Side-chain swaps in a minibinder against a clostridial ACT domain-containing protein

The surface covered by this 78-residue minibinder was a stretch of beta strands, with flanking helices and loops, on an ACT domain-containing protein from Clostridia. Every structure here was computed, and every verdict on binding is a prediction from the modeled interface rather than a measurement.

Target sequence: MLVKQISVFLENKSGHLAEATKTLGDNQIDIRSLYIAETTDYGILRMIVDKPDEAQAALAENGFTVSETDVIAIAVPDQPGTLDGALEVLSNGNISIEYLYAYVGRHSSDAIVIIRVETPQQALEKLEQSGIRVLSAKEVYGI

Starting binder: SKEIARLLREYAPIFERIAKRLLEERGYDPSKYLFFAVYPKNGGVVSGGFIRKAKISNKELVEIARQANREFLEELAS

Predicted complex (target, then binder):
Amino acid sequence: MLVKQISVFLENKSGHLAEATKTLGDNQIDIRSLYIAETTDYGILRMIVDKPDEAQAALAENGFTVSETDVIAIAVPDQPGTLDGALEVLSNGNISIEYLYAYVGRHSSDAIVIIRVETPQQALEKLEQSGIRVLSAKEVYGI
Amino acid sequence: SKEIARLLREYAPIFERIAKRLLEERGYDPSKYLFFAVYPKNGGVVSGGFIRKAKISNKELVEIARQANREFLEELAS
Repeated sequence: MLVKQISVFLENKSGHLAEATKTLGDNQIDIRSLYIAETTDYGILRMIVDKPDEAQAALAENGFTVSETDVIAIAVPDQPGTLDGALEVLSNGNISIEYLYAYVGRHSSDAIVIIRVETPQQALEKLEQSGIRVLSAKEVYGI
Repeated sequence: SKEIARLLREYAPIFERIAKRLLEERGYDPSKYLFFAVYPKNGGVVSGGFIRKAKISNKELVEIARQANREFLEELAS
């Protein structure tokens, strides 16, 4: 099952980010995970939210340039080499990774990795066939 | 892919240190948050972000994330 990521283009204007968060708050949309990716002249806010379709619609209605992207969330044992193993599954399947975000450092047994690929359905199949635990959108929001 | 994992391990602690300080300054418990670094395939700039586990408003979360990312990038450039 794929997770939806929302990307919002942010101009280098005062208040643009505040308007985006206001739009989300007015629609009772909760941000679960986020980061800001920057270029020279503007930024992109990338988010995993609880109501992605509603977030996209509300942001677009309020004049933001917004897109939805399918990403894959996996849980790997929090041990050396397990992320590398998952990445090797994708490489062996000729699946190109656009970017990923990963964290470790919990006493819990699993780390969570979120991966953007060009061919998400093919990647999902390869990961599941290799026995790698794929998280649903509901599970990502419940972390 | 081993290079990507190594770079994330090197950069994520830097972002985490900055983000934890900013959370603490606002009275939040940093142990309730998870932190990560983002590595783009095509050699773009590494950035950092949050996965939250605790109550915090969308506005505060985004404000902290933006400031943390700015300080993170400044530290990498130094």

Swaps always refer to the binder. Each mutant was made from and compared with the incumbent, the best design so far, and its swaps were kept only if it took over.

The swap p.Lys41Arg replaced a loop lysine that hydrogen-bonded to target Ser96 and lay against Glu98, pairing with its backbone. By the score, little changed. Arginine kept only the backbone pairing, and new polar contacts elsewhere may have compensated.

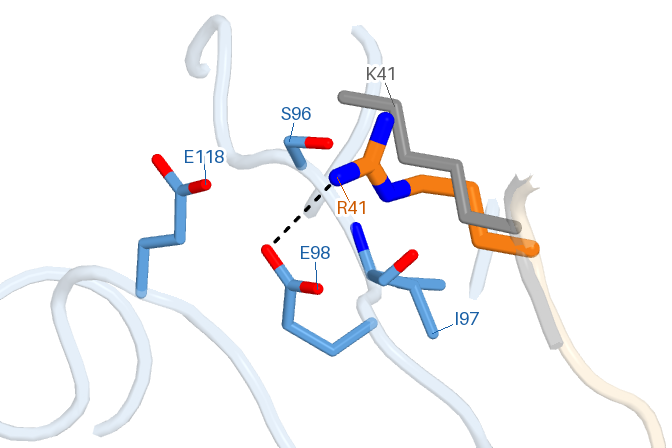
The p.Lys41Arg site, with the old side chain gray, the new one orange and target residues, including Ser96 and Glu98, blue. Each close-up shows one of several predicted models, with close polar atoms joined by dashes; only those that persist from model to model count as bonds in the text.

In p.Gly48His, p.Lys59Gly and p.Arg66Glu, only the arginine had made substantial contact, resting on target Leu17 and Ile36. The combination was computed to be unfavorable. Glu66 hardly reached that pair, so lost packing may have contributed.

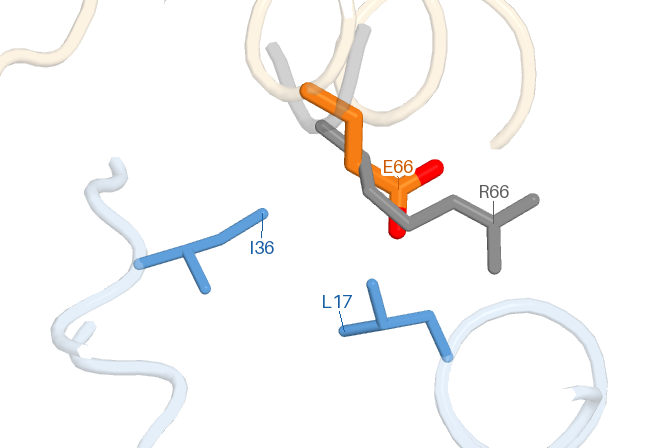
The p.Arg66Glu swap beside target Leu17 and Ile36.

On the second helix, p.Asn58Met changed an asparagine that hydrogen-bonded to the backbone of target Ile29 and Ile31. A weaker binder was expected. Methionine touched target Leu24 and Ile31, but greasy contact apparently could not replace the amide's bonds.

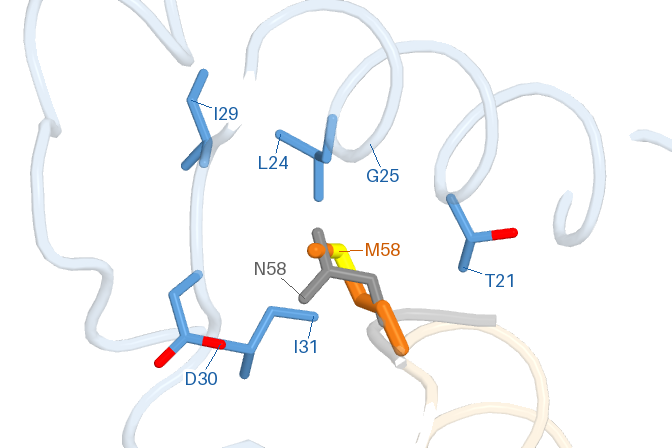
The p.Asn58Met swap near target Leu24, Ile29 and Ile31.

Next, p.Lys53Tyr replaced a loop lysine lying against target Ile143. This mutant was far superior by the score and became the incumbent. Tyrosine hydrogen-bonded to the backbone of target Val140, while binder Phe50 and Ile51 gained contact with target Leu34 and Tyr141, respectively. The ring may have helped seat the neighboring strand.

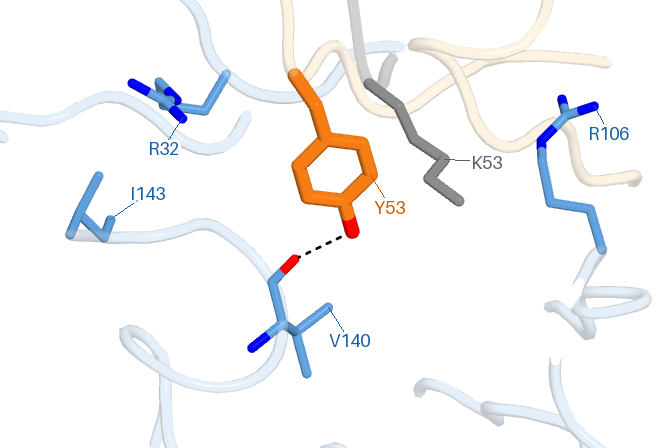
The p.Lys53Tyr swap among target Arg32, Arg106, Val140 and Ile143.

In the second strand, p.Ile51Val shortened a side chain touching target Ser33, Tyr103 and Tyr141. The model rated it less likely to bind. Valine traded target Tyr141 for Arg32, and binder Phe50 lost contacts, suggesting a looser fit in this background.

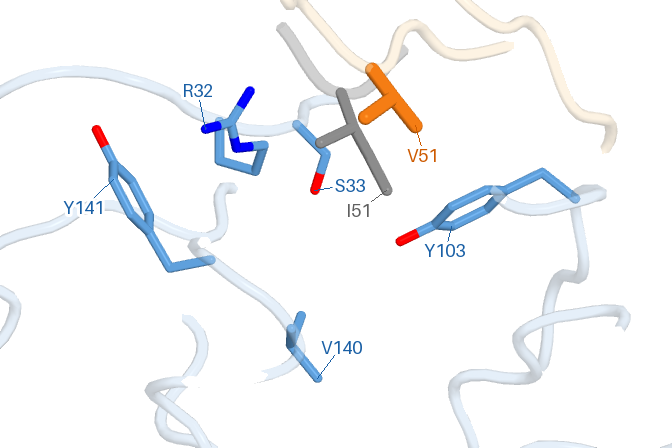
The p.Ile51Val swap with target Ser33, Tyr103 and Tyr141.

The swaps p.Lys20Leu, p.Tyr33Phe and p.Phe35Leu came together. Lysine had sat near the like-charged target Arg106, tyrosine had grazed it, and phenylalanine had brushed target Ala102 through Val104. The set was computed to be highly unfavorable. No reliable complex emerged, and those slight contacts do not explain why.

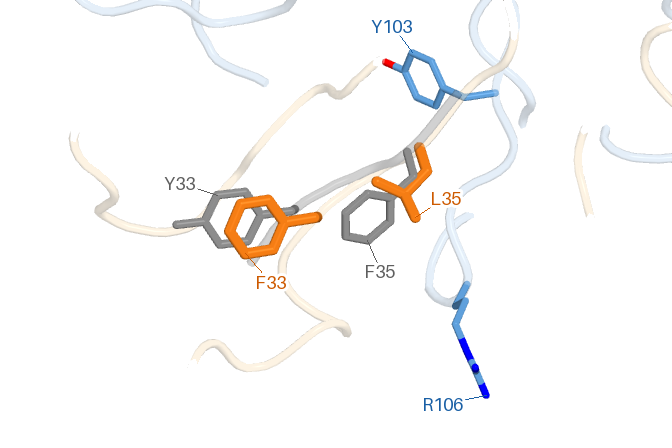
The p.Phe35Leu and p.Tyr33Phe sites near target Tyr103 and Arg106.

Another mutant combined p.Ser1Arg, p.Ser31Leu, p.Leu34Met and p.Val38Ala. The serines had made little or no contact, whereas leucine touched target Tyr103 and Gly105, and valine target Tyr35 and Tyr101. It was expected to be a much weaker binder. Met34 and Ala38 kept those partners, and Arg1 and Leu31 reached target Asp84 and Arg106. Alanine may have underfilled the space by the tyrosines, though no swap was isolated.

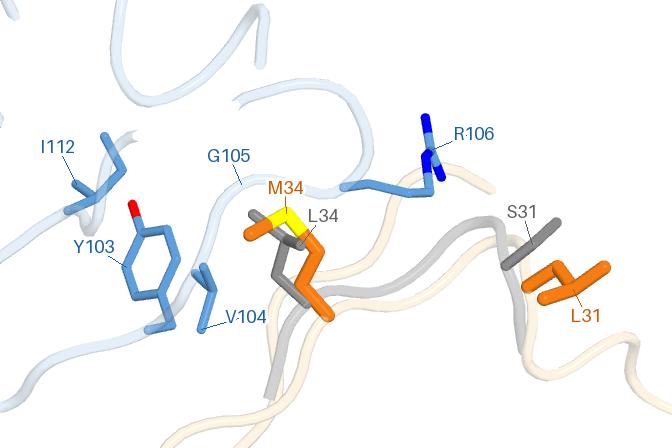
The p.Leu34Met and p.Ser31Leu swaps by target Tyr103, Gly105 and Arg106.

On the first helix, p.Leu8Met altered a leucine resting on target Ala102. The result was inferior by the score. Methionine additionally reached target Leu100 and Tyr101, so the contacts offer no clear explanation.

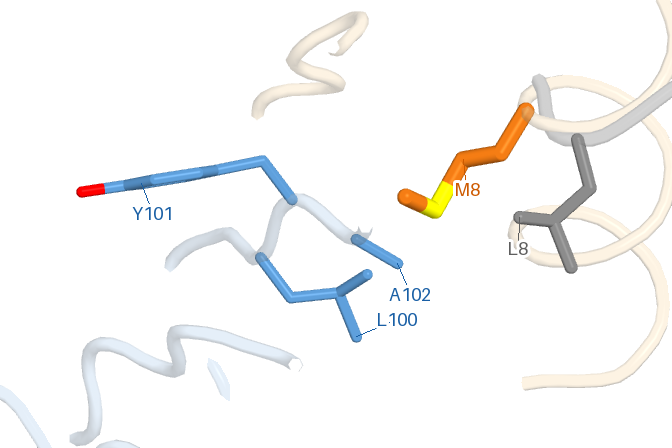
The p.Leu8Met swap by target Leu100, Tyr101 and Ala102, with the old binder overlaid on the new pose.

With p.Val38Ala, p.Val62Asn and p.Arg66His, both strand and helix were edited. Val38 had touched target Tyr35 and Tyr101, Val62 target Leu17 and Leu34, and Arg66 target Ser14, Leu17 and Ile36, plus Glu38 through a salt bridge. Binding became far less likely, by the model, which could not place the binder with confidence. Stripping nonpolar contact from two patches at once was a plausible cause.

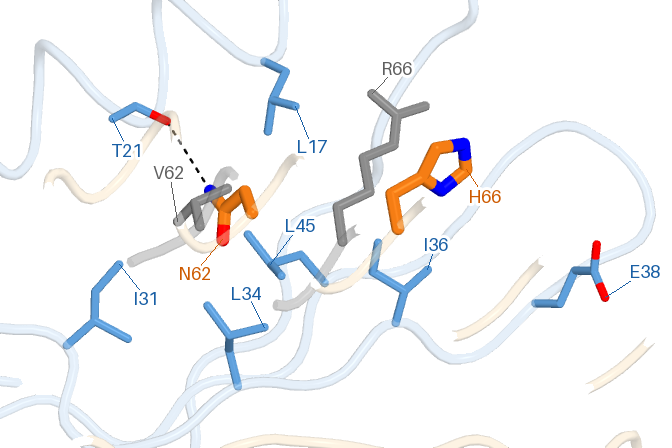
The p.Val62Asn and p.Arg66His sites near target Leu17, Leu34, Ile36 and Glu38.

Then p.Phe50Leu removed a ring lying on target Leu34, at a position whose backbone bonded to target Ser33 and Leu34. It was computed to be neutral. The packing went but the hydrogen bonds stayed, suggesting that the main chain mattered most here.

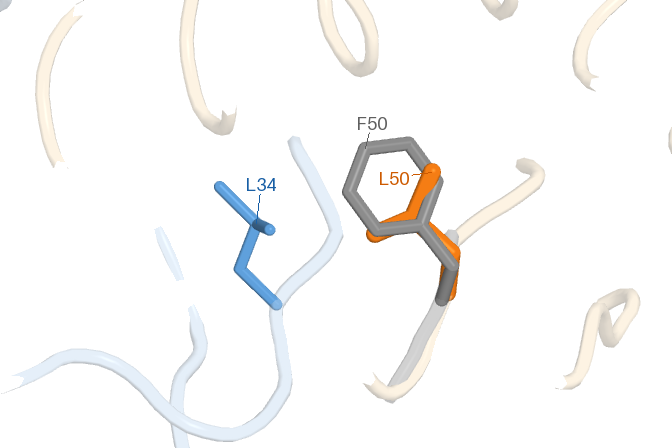
The p.Phe50Leu swap beside target Leu34.

A further mutant carried p.Lys41Ser, p.Ser47Tyr, p.Tyr53Lys and p.Ala54Ser. Lysine had touched target Glu98, serine had skimmed target Tyr35 through Ala37, tyrosine had bonded to target Val140, and alanine had no steady partner. By the score it was far inferior. Ser41 and Tyr47 found new contacts, but Lys53 returned to target Ile143 and binder Ile51 left target Tyr141. Undoing the earlier tyrosine gain probably contributed.

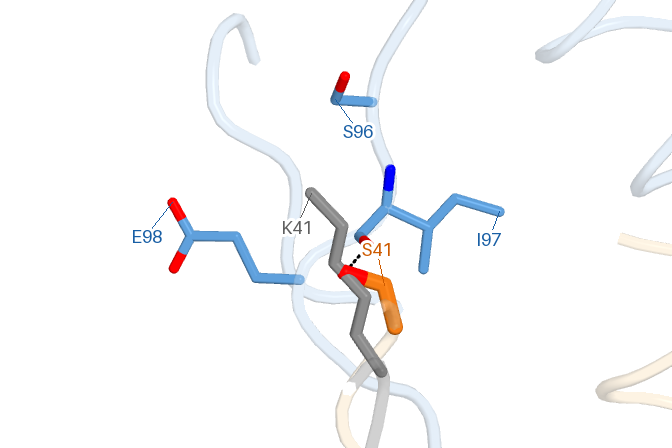
The p.Lys41Ser swap with target Ser96, Ile97 and Glu98.

The trio p.Leu34Ser, p.Phe50Met and p.Val62Ala changed residues lying, respectively, on target Tyr103 and Gly105, on Leu34, and on Leu17 and Leu34. This mutant was expected to be a stronger binder and became the incumbent. Ser34 added a hydrogen bond to the backbone of target Val104, Met50 preserved the strand pairing, and Ala62 still touched target Leu17. The new bond may have helped, but the credit belongs to the group. Binder Tyr53 exchanged its bond to target Val140 for packing against Arg106, so that bond seemed dispensable.

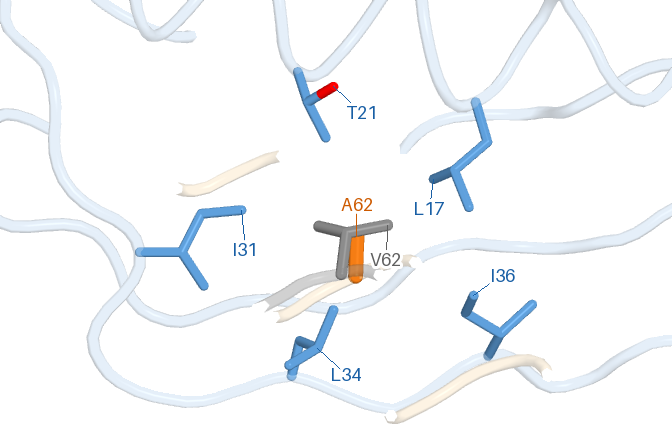
The p.Val62Ala swap among target Leu17, Thr21 and Leu34.

By itself, p.Arg66Leu replaced an arginine lying across target Leu17, Ile36 and Glu38. The mutant was about as likely to bind, by the model. Leucine retained the two hydrophobic partners, which suggested that positive charge was not required.

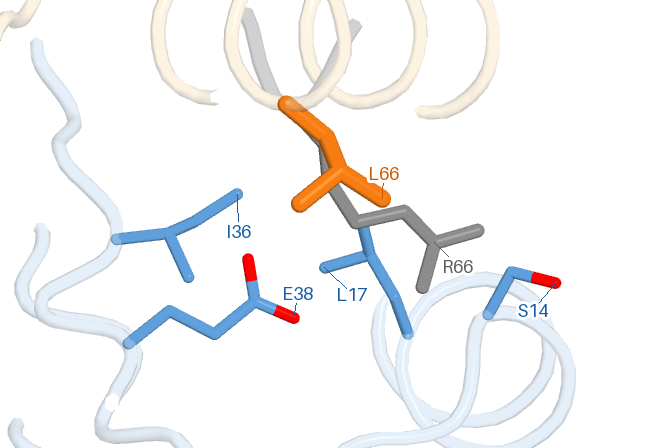
The p.Arg66Leu swap near target Leu17, Ile36 and Glu38.

Next came p.Lys41Asp, p.Ile51Val, p.Arg52Lys and p.Leu61Phe. Lysine had bonded to target Ser96 and Glu98, isoleucine touched target Tyr103, arginine formed a salt bridge with target Asp30 close to the like-charged Arg32, and leucine met target Ile31 and Leu34. The combination was computed to be favorable and took over as incumbent. Asp41 switched partners, forming a salt bridge with target Arg46 and a hydrogen bond with Tyr35. Lys52 kept the Asp30 bridge without the close like charge, Phe61 added target Ser33, and Val51 reached target Ser33 and Tyr141. Better charge matching may have contributed, though the swaps were not separated and valine alone had earlier lost.

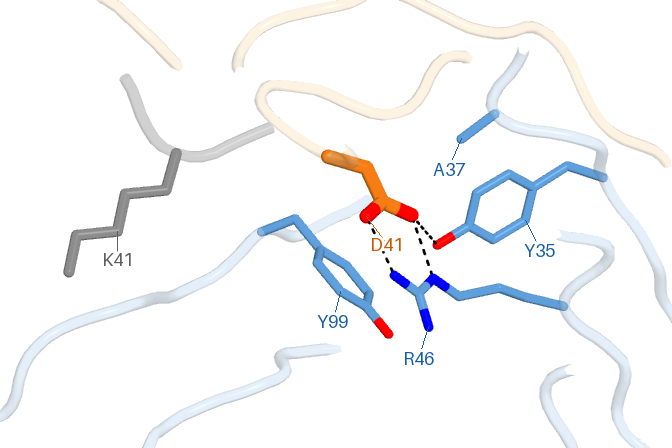
The p.Lys41Asp swap among target Tyr35, Ala37, Arg46 and Tyr99, with the old binder overlaid on the new pose.

In the first strand, p.Tyr39Val changed a residue whose backbone paired with target Leu100. The model made this mutant less likely to bind. Valine lost the pairing and binder Asp41 let go of target Tyr35, as though the strand and adjoining loop had shifted.

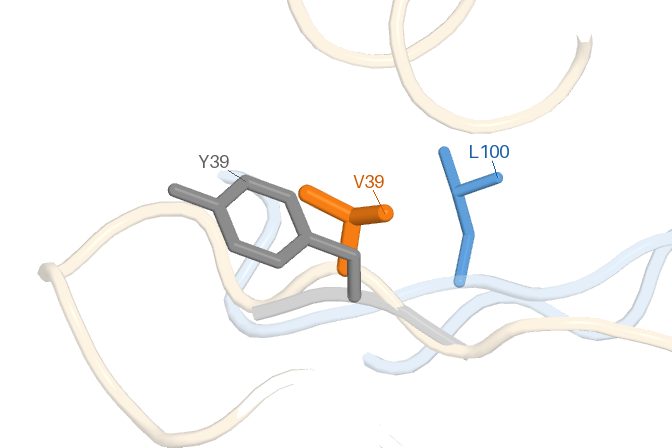
The p.Tyr39Val swap beside target Leu100.

Another set joined p.Phe36Arg, p.Val38Thr, p.Phe61Leu and p.Arg70Glu. The first two positions had together covered target Tyr35, Tyr99, Tyr101 and Tyr103, Phe61 had touched target Ile31, Ser33 and Leu34, and Arg70 had paired with target Glu38. A far weaker binder was expected. Arg36 bonded to target Ser33 but left Tyr35, Thr38 left target Tyr99, and the salt bridge vanished. Polar side chains probably suited the aromatic patch poorly.

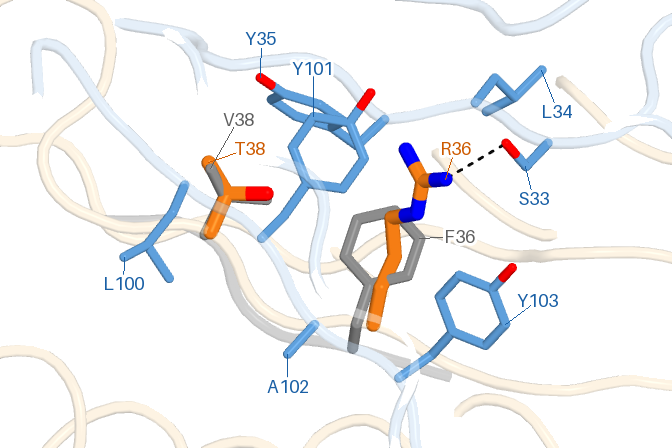
The p.Phe36Arg and p.Val38Thr swaps over target Tyr35, Tyr101 and Tyr103.

The swaps p.Asn42Asp, p.Val45Ala, p.Lys59Glu and p.Arg66Met followed. Asparagine had hydrogen-bonded to target Ala37 and Tyr42, valine touched target Ala37, lysine grazed target Thr21, and arginine lay on target Leu17 and Ile36. The score ranked this mutant inferior. Glu59 and Met66 gained contacts, but Asp42 and Ala45 had no steady partners, so releasing the loop likely outweighed those gains.

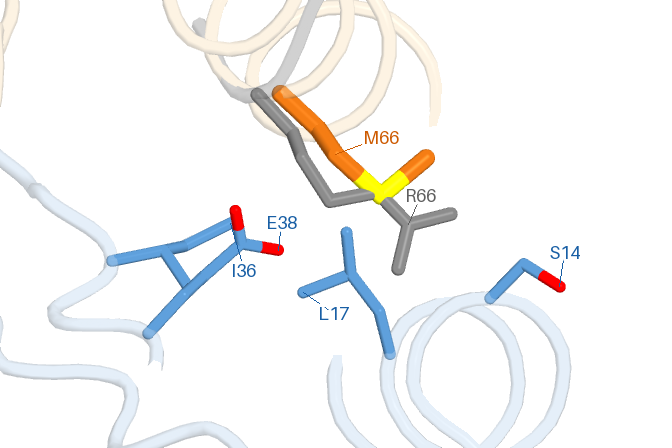
The p.Arg66Met swap near target Ser14, Leu17 and Ile36.

In p.Ser47Ile, p.Gly48Ala, p.Ala62Ser and p.Asn69Leu, the old serine and asparagine had both hydrogen-bonded to the backbone of target Ile36, while glycine skimmed target Tyr35 and alanine touched target Leu17. The changes were computed to be strongly unfavorable. Ile47 and Leu69 offered only packing, and binder Asp41 lost its bond to target Tyr35. Leaving the target backbone without those polar partners may have been costly.

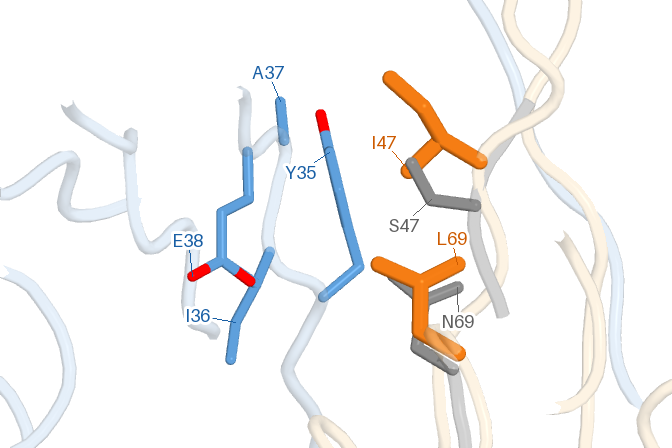
The p.Ser47Ile and p.Asn69Leu swaps along target Tyr35 through Glu38.

With p.Asn58Trp, a large ring replaced the amide bonded to the backbone of target Ile29 and Ile31. It was inferior by the score. Tryptophan spread over target Gly25 and Ile29 through Ile31 but, like methionine, lost the hydrogen bonds, the likely reason in both cases.

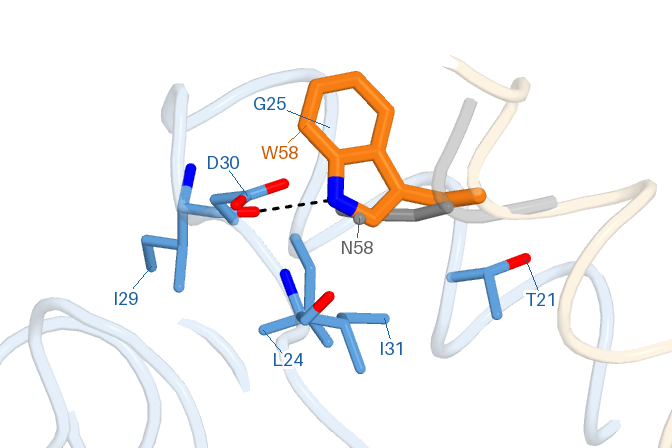
The p.Asn58Trp swap by target Gly25, Ile29, Asp30 and Ile31.

The best design overall carried p.Leu34Ser, p.Lys41Asp, p.Phe50Met, p.Ile51Val, p.Arg52Lys, p.Lys53Tyr, p.Leu61Phe and p.Val62Ala. It was expected to be a far stronger binder than the start, with a confidently modeled interface.

Final binder: SKEIARLLREYAPIFERIAKRLLEERGYDPSKYSFFAVYPDNGGVVSGGMVKYAKISNKEFAEIARQANREFLEELAS

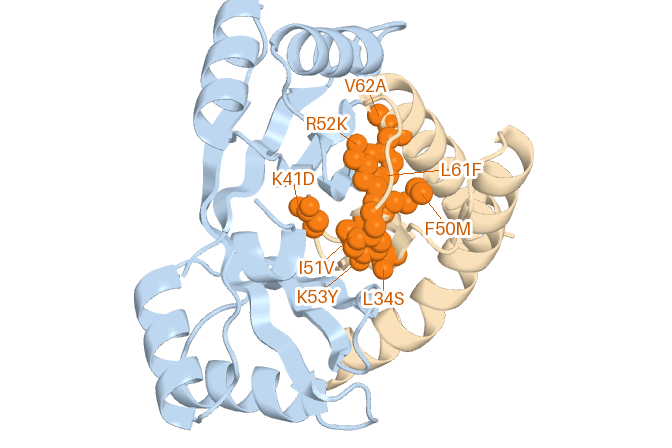
The whole final complex, with the target pale blue, the binder pale orange and side chains changed from the start as orange spheres.

The predictions favored a binder that paired its backbone with two target strands, through position 39 to target Leu100 and positions 50 and 52 to target Leu34 and Arg32. They favored nonpolar Phe36 and Val38 over the target's tyrosines, and hydrocarbon contact from binder positions 61, 62 and 66 around target Leu17, Ile31, Leu34 and Ile36. Tyrosine at binder position 53 was the clearest single gain. Ser34, Asp41 facing target Arg46, and Lys52 facing target Asp30 were supported only as members of groups.

The model also preferred small polar side chains where the target exposed its backbone, most clearly binder Asn58 and, less certainly, Asn42, Ser47 and Asn69. The things to avoid were trading those hydrogen bonds for hydrophobic bulk, putting valine at binder position 39, and combinations that made positions 36 or 38 polar or shrank position 38.